# Designing a nanobody against 7,8-dihydroneopterin aldolase

The target is 7,8-dihydroneopterin aldolase from Cyanophyceae.

Target sequence: MTNNMLTLKREEKGQKKDKNYVDFAVFEIENLRLRTVIGFNDWERENKQDVIVNIKAKFKVGKAAQTDRVEDTVNYKTIVKQVINLVEKSDCNLLETLAQMILDIVMENPLIVWAKVKVDKPFALRFADSVSIKLKATR

Starting nanobody, numbered sequentially along the chain: QVQLQESGGGLVQPGGSLRLSCAASGSTKFILRMGWYRQAPGKQREPVAISSLLRSPEYAEPVKGRFTISRDNAQNKVYLQMNSLKPEDTAVYYCWLRRLGHLDESWGQGTQVTVSS

Predicted starting complex, target first:
């Protein structure tokens, strides 16, 4: 009974809390490693760099858990393919711009309640493991 | 930096059809959404039909089943086929788009559609 936010409350029906039913879920795409042109320095405009993309999103489960049908849920494989295609073709100056483009892709699915995007440039700074930007959008 | 040019408006009788066209030029890489809004005299501009790169087209309730939006991504054009036109559809129709990763919107100059006897 002392469940956290990731565990459904015990059953309720109708408009009351439904402890046994899932209303929402979170999916994550972890450490998607891609290469692209990113940054505003002259050498950055001419050379691809590694970026690491992390996506976390809350979505309405609706009937998908009951129907077991792919069309009733968020298709994260499609989202990943779209993100890969976008990032690899992009040539943004700012991490903020790249992160916003990725966030726009995720938020196009109407089932998404909120999404968070983090884009890292690993080892872009001497002596630091990474520099990154995080963005969040809520519906 | 994005220019939109509409065409295809005009005068038509109730029950008639028109096809609007819009061409985008300039910085048109990664157009996320493209479509049509309309503004009747004395009313606020309202969405009519929006084509999205990533999902199915959306239509305002009054035009569902009568209007069809389509998009030519290779030429950066969007079309609105308007069938079974009613006097209530009389408005200036504006092409609209939003680019991926950009918060600003781009608007055309508008094309007049008049439906009257």
């Amino acid at each position: 009974m002392t469940n956290n936010m990731l565990t459904l409350k015990r059953e309720e029906k109708g408009q009351k809390k439904d402890k046994n039913y899932v209303d929402f879920a979170v999916f994550e795409i972890e450490n998607l490693r891609l290469r692209t042109v990113i940054g505003f320095n002259d050498w950055e405009r001419e050379n691809k760099q590694d970026v690491i993309v992390n996506i976390k999103a809350k979505f309405k489960v609706g009937k998908a858990a009951q129907t077991d049908r792919v069309e009733d849920t968020v298709n994260y494989k499609t989202i990943v393919k779209q993100v890969i295609n976008l990032v690899e073709k992009s040539d943004c100056n700012l991490l903020e711009t790249l992160a916003q483009m990725i966030l726009d892709i995720v938020m196009e699915n109407p089932l998404i309640v909120w999404a968070k995007v983090k884009v890292d440039k690993p080892f872009a700074l001497r002596f630091a493991d990474s520099v990154s930007i995080k963005l969040k959008a809520t519906r | 930096q994005v220019q939109l040019q509409e065409s295809g408006g005009g005068l038509v009788q109730p029950g008639g059809s028109l096809r609007l066209s819009c061409a985008a030029s300039g910085s048109t890489k990664f157009i996320l959404r493209m479509g049509w809004y309309r503004q009747a005299p004395g009313k606020q501009r309202e969405p009519v039909a929006i084509s999205s790169l990533l999902r199915s087209p959306e239509y305002a309730e009054p035009v569902k089943g009568r209007f069809t939006i389509s998009r030519d991504n290779a030429q950066n054009k969007v079309y609105l086929q308007m069938n079974s036109l009613k006097p209530e559809d009389t408005a200036v129709y504006y092409c609209w788009l939003r680019r991926l990763g950009h918060l600003d919107e781009s608007w055309g100059q508008g094309t007049q559609v008049t439906v009257s006897s």

Nothing here is measured: structures and binding effects alike are computational predictions.

## Candidate 1

The starting nanobody, our first template, has no reliably modelled position on the target. Do R to K at position 55 (CDR2) and R to I at position 98 (CDR3) improve its affinity?

No, predicted affinity drops, and the template stays. The candidate cannot be placed either, so no contacts explain the decline.

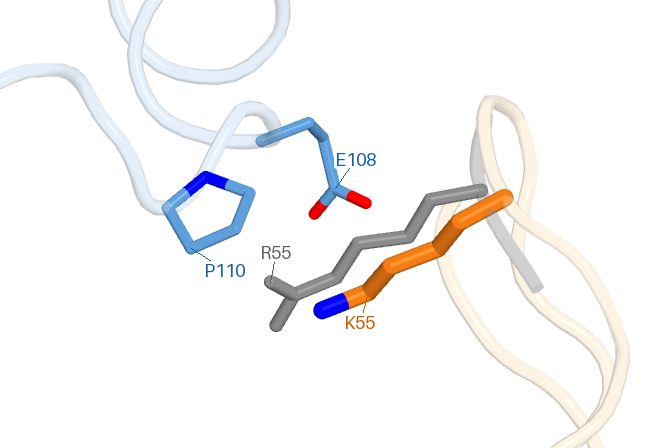
R to K at position 55 near target E108 and P110, with the old side chain gray, the new one orange and target residues blue. These views use one predicted model apiece and draw its polar contacts as dashes; the description keeps to bonds found in a majority of the models.

## Candidate 2

Does a variant with L to F at position 54 and R to A at position 55, both in CDR2, outperform the still unplaced template?

Yes, it is predicted to bind better and becomes the template. F54 rests against target Q82, I105 and E108, while A55 grazes E108. The ring may bury target I105, or removing the long arginine may let the loop settle; neither change is tested alone.

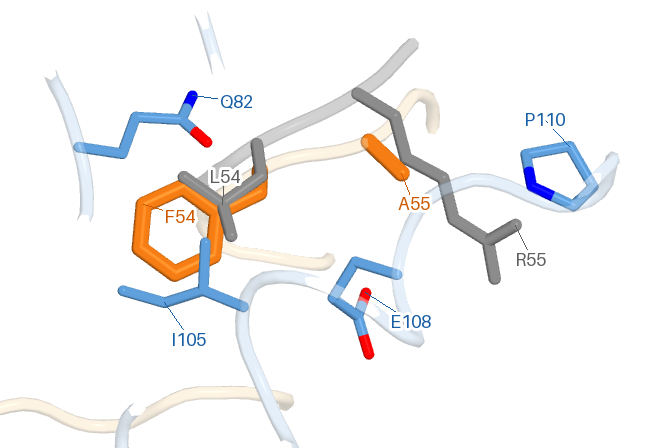
L to F at position 54 and R to A at position 55, with target Q82, I105, E108 and P110.

## Candidate 3

In CDR3, L100 lies against target L86, M101 and D104, and G101's backbone hydrogen-bonds to that aspartate. Is it fair to say that F to A at position 54, L to I at position 100 and G to R at position 101 strengthen binding?

No, predicted binding is far worse, with no dependable placement. Alanine probably gives up the ring's packing, while a beta-branched isoleucine and the loss of glycine may distort CDR3.

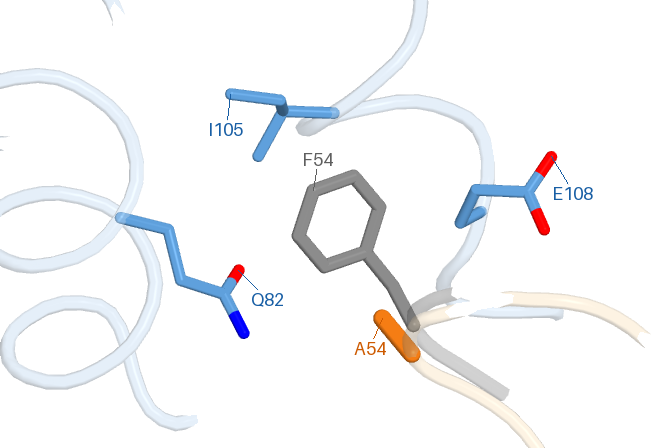
F to A at position 54, laid onto the template's pose beside target Q82, I105 and E108.

## Candidate 4

Binder F54 meets target Q82, I105 and E108; binder E58 has no lasting contact. With F to L at position 54 and E to T at position 58, is the complex more or less stable?

Less stable, by prediction, and its geometry becomes uncertain. This template may depend on the ring to anchor CDR2, and it keeps F54.

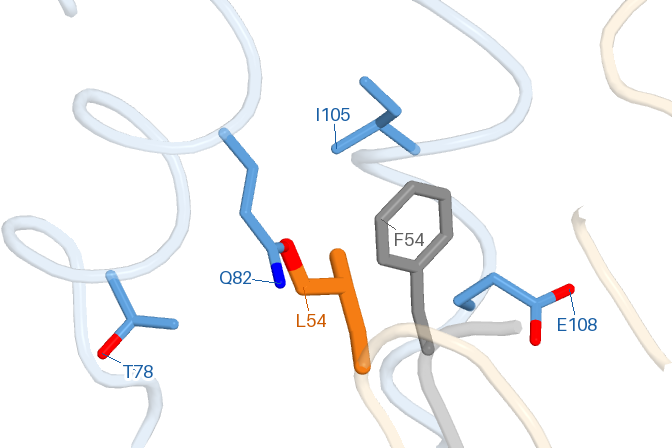
F to L at position 54, with target T78, Q82, I105 and E108.

## Candidate 5

In CDR2, S56, unlike F54, makes no steady contact. Would I regret ordering F to L at position 54 with S to P at position 56?

Probably: expected binding gets much worse, and no clear pose emerges. Proline restricts the backbone, which could compound the loss of the ring.

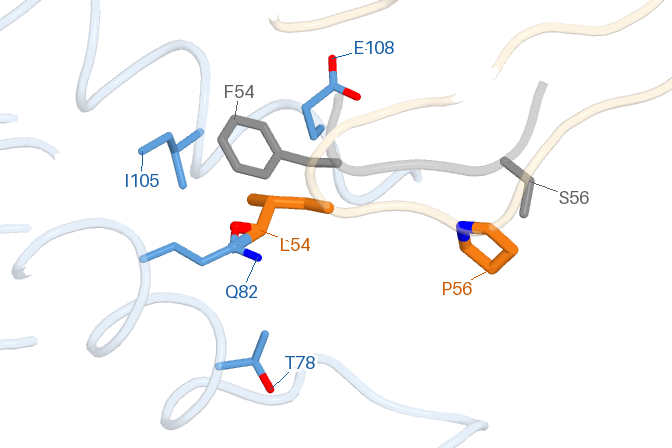
F to L at position 54 and S to P at position 56, with target T78, Q82, I105 and E108.

## Candidate 6

W96, at the base of CDR3, does not consistently touch the target. Does F to L at position 54 with W to R at position 96 give a stronger binder, a weaker one or no change?

A much weaker predicted binder, with no trustworthy placement. Besides shrinking the side chain facing target I105, this swaps a large aromatic for a charge, possibly altering how CDR3 is supported.

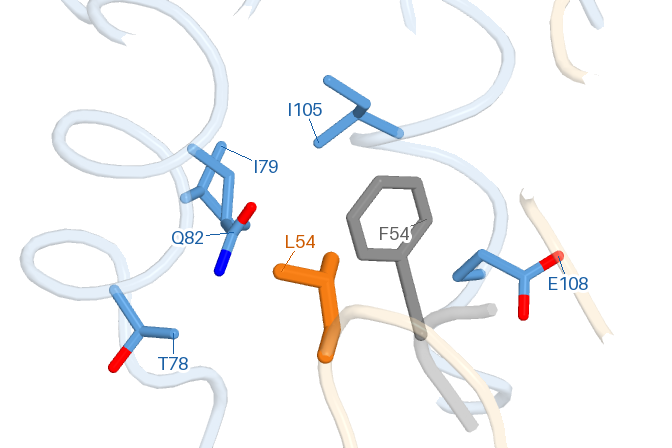
F to L at position 54, with target T78, I79, Q82, I105 and E108.

## Candidate 7

Binder A55 only brushes target E108, and binder S56 has no regular partner. Can you tell me whether A to F at position 55 with S to P at position 56 improves affinity?

It does not: predicted affinity falls sharply and the pose is unresolved. Proline or two adjacent rings might strain CDR2, but their effects cannot be separated here.

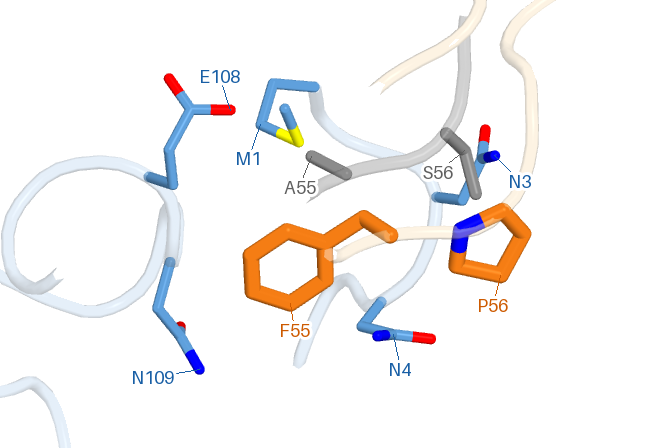
A to F at position 55 and S to P at position 56, with target M1, N3, N4, E108 and N109.

## Candidate 8

In CDR3, R98 forms a salt bridge with target D104, R99 skims the same residue, and L103 leans on target Q100. Does combining R to K at position 98, R to L at position 99 and L to W at position 103 outperform the template?

No, it is predicted to underperform badly and cannot be placed. Lysine keeps the charge but has less reach, and two new hydrophobic side chains may rearrange the loop.

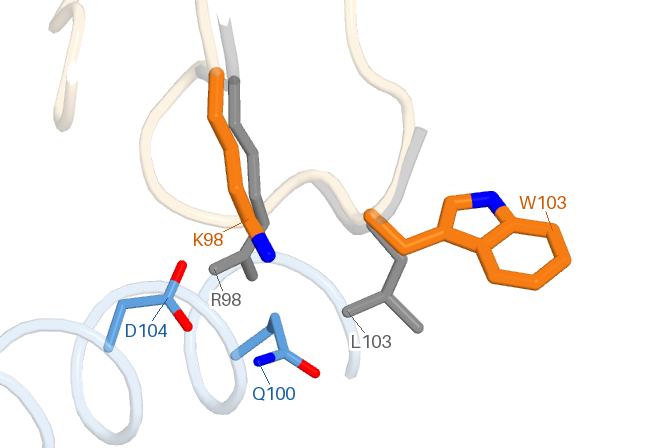
R to K at position 98 and L to W at position 103, with target Q100 and D104.

## Candidate 9

T28 in CDR1 has no lasting contact, and A55 just reaches target E108. Is it correct that T to V at position 28 with A to F at position 55 beats the template?

No, modelled binding is far poorer, without a convincing pose. F55 now fares poorly without proline too, suggesting it is hard to accommodate beside F54, though valine may contribute.

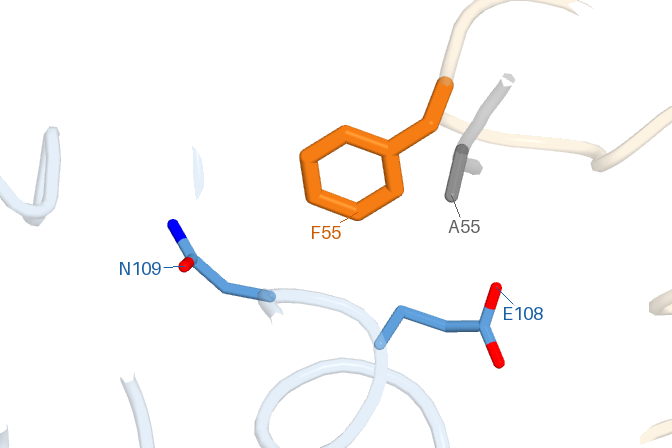
A to F at position 55, with target E108 and N109.

## Candidate 10

Binder F54 covers target I105, R98 pairs with target D104, and L100 meets target L86 and M101. Would F to W at position 54, R to G at position 98 and L to I at position 100 make the complex more or less stable?

Far less stable, as computed, with no reliable arrangement. Disturbing both contacting loops at once is a plausible cause.

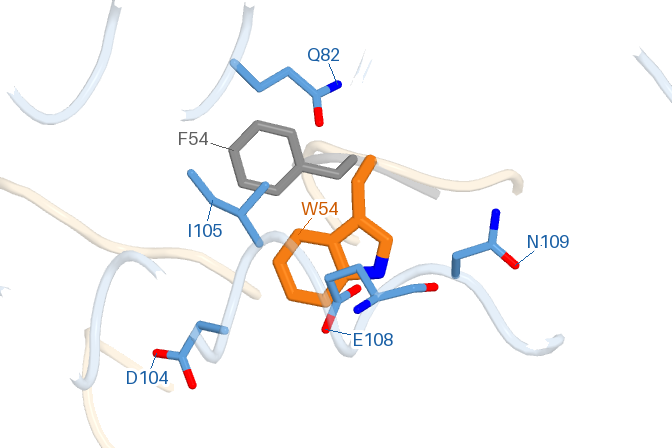
F to W at position 54, laid onto the template's pose beside target Q82, D104, I105, E108 and N109.

## Candidate 11

Binder R98, L100 and L103 together engage target L86, Q100, M101 and D104. Would I regret ordering R to H at position 98, L to Y at position 100 and L to H at position 103?

Probably: predicted binding is much worse and placement is uncertain, so candidate 2 remains the template. Tyrosine may be too bulky for the leucine's site, and mostly neutral histidine is a poor substitute for arginine's charge.

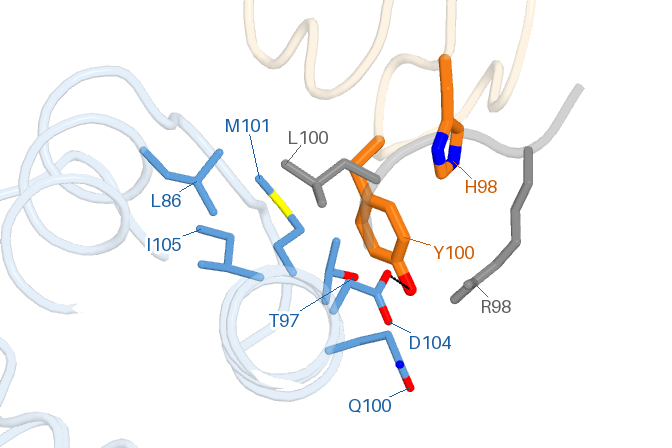
L to Y at position 100 and R to H at position 98, with target L86, T97, Q100, M101, D104 and I105.

## Candidate 12

In CDR3, H102 lightly touches target T97, Q100 and D104, while L103 rests on target Q100. Where does H to S at position 102 with L to R at position 103 belong: stronger, weaker or unchanged?

Stronger, by prediction, and both changes carry forward. S102 grazes target D104, and R103 has no steady partner. Binder F30 gains packing against target K89 and S90, while binder R98 loses its salt bridge. The nanobody may shift toward CDR1 contact, making that bridge dispensable.

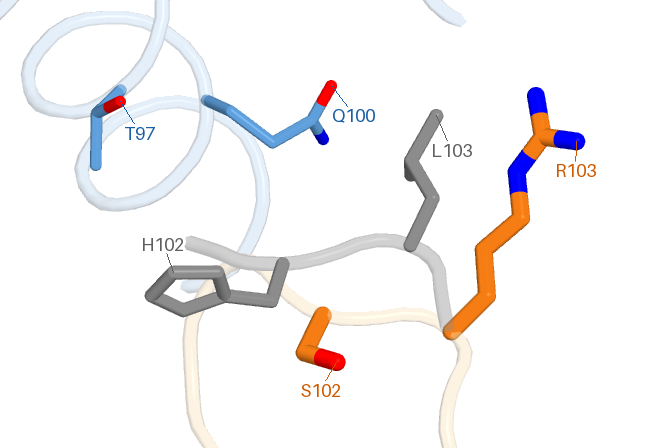
H to S at position 102 and L to R at position 103, with target T97 and Q100.

## Candidate 13

L32 in CDR1 sits against target D104 and E108, and binder L100 against target L86, M101 and D104. Do L to I at position 32 and L to A at position 100 improve affinity?

No, predicted affinity drops steeply and the pose becomes unclear. Alanine probably leaves the hydrophobic patch underfilled, and isoleucine's different branching may add to the cost.

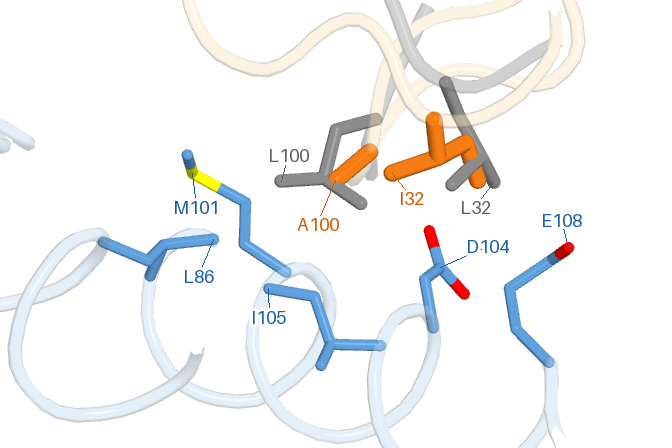
L to A at position 100 and L to I at position 32, with target L86, M101, D104, I105 and E108.

## Candidate 14

Binder T28 and E58 lack steady contacts, and S102 only brushes target D104. Does a variant with T to V at position 28, E to T at position 58 and S to H at position 102 outperform the template?

Yes, it is predicted to bind better and becomes the template. V28 and T58 still lack partners, and H102 just reaches target D104, so the contacts do not explain the gain.

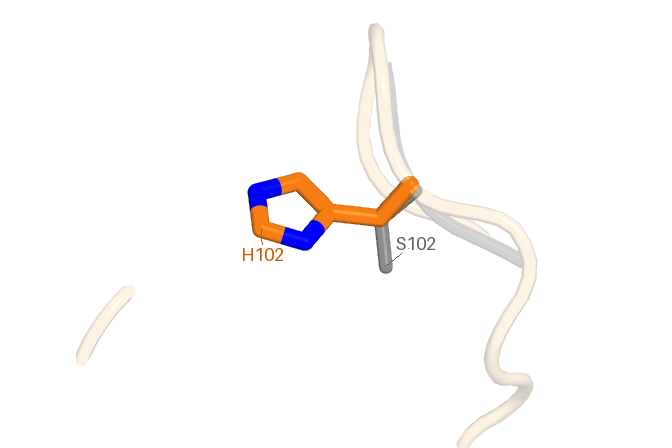
S to H at position 102, with no target residue close enough to draw.

## Candidate 15

Binder F54 contacts target Q82, I105 and E108, A55 grazes target E108, and W96 has no steady partner. Is it correct that F to L at position 54, A to F at position 55 and W to R at position 96 together beat the template?

Yes, predicted binding improves, and all three are kept. L54 nestles among target T78, I79, Q82, I105, E108 and N109, while F55 covers target E108, N109 and P110. R96 makes no lasting contact. Binder L53 gains target Q82 and I105, binder L100 gains target I105, and binder F30 loses target M101.

Each change appears in earlier losing candidates. Leucine at 54 may leave room for a ring at 55, seating CDR2 more fully, although R96 and the changes already carried forward could also matter.

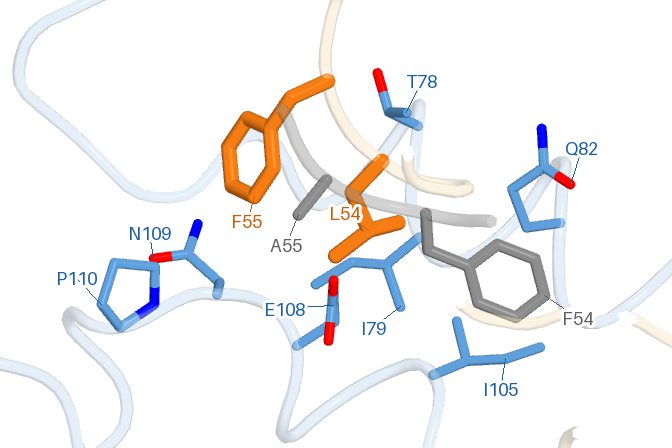
F to L at position 54 and A to F at position 55, with target T78, I79, Q82, I105, E108, N109 and P110.

## What the predictions favor

Candidate 15 is the best overall, with far better predicted binding than the start and a moderately confident interface.

Final sequence: QVQLQESGGGLVQPGGSLRLSCAASGSVKFILRMGWYRQAPGKQREPVAISSLLFSPTYAEPVKGRFTISRDNAQNKVYLQMNSLKPEDTAVYYCRLRRLGHRDESWGQGTQVTVSS

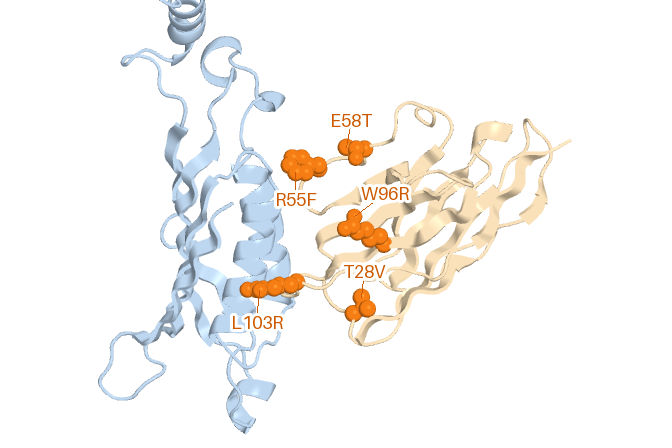
The final complex, with the target pale blue, the binder pale orange and side chains that differ from the start as orange spheres.

The predictions favor hydrophobic side chains over the target's helical surface. Binder L53, L54 and F55 span target Q82 and I105 out to P110; binder L100 covers target L86, M101 and I105; and binder F30 meets target L86, K89 and S90. Binder L32 lies against target D104 and E108, with the small binder S52 also against E108.

Polar contacts complete the interface: positive binder K29 and R33 pair with target D91 and E108 respectively, and the backbone of binder G101 hydrogen-bonds to target D104.

The predictions argue against proline at binder position 56, phenylalanines at both 54 and 55, and replacing L32, R98, L100 or G101, though all are tested only alongside other changes. Positions 54 and 55 are best chosen together, with one aromatic ring beside a smaller aliphatic side chain.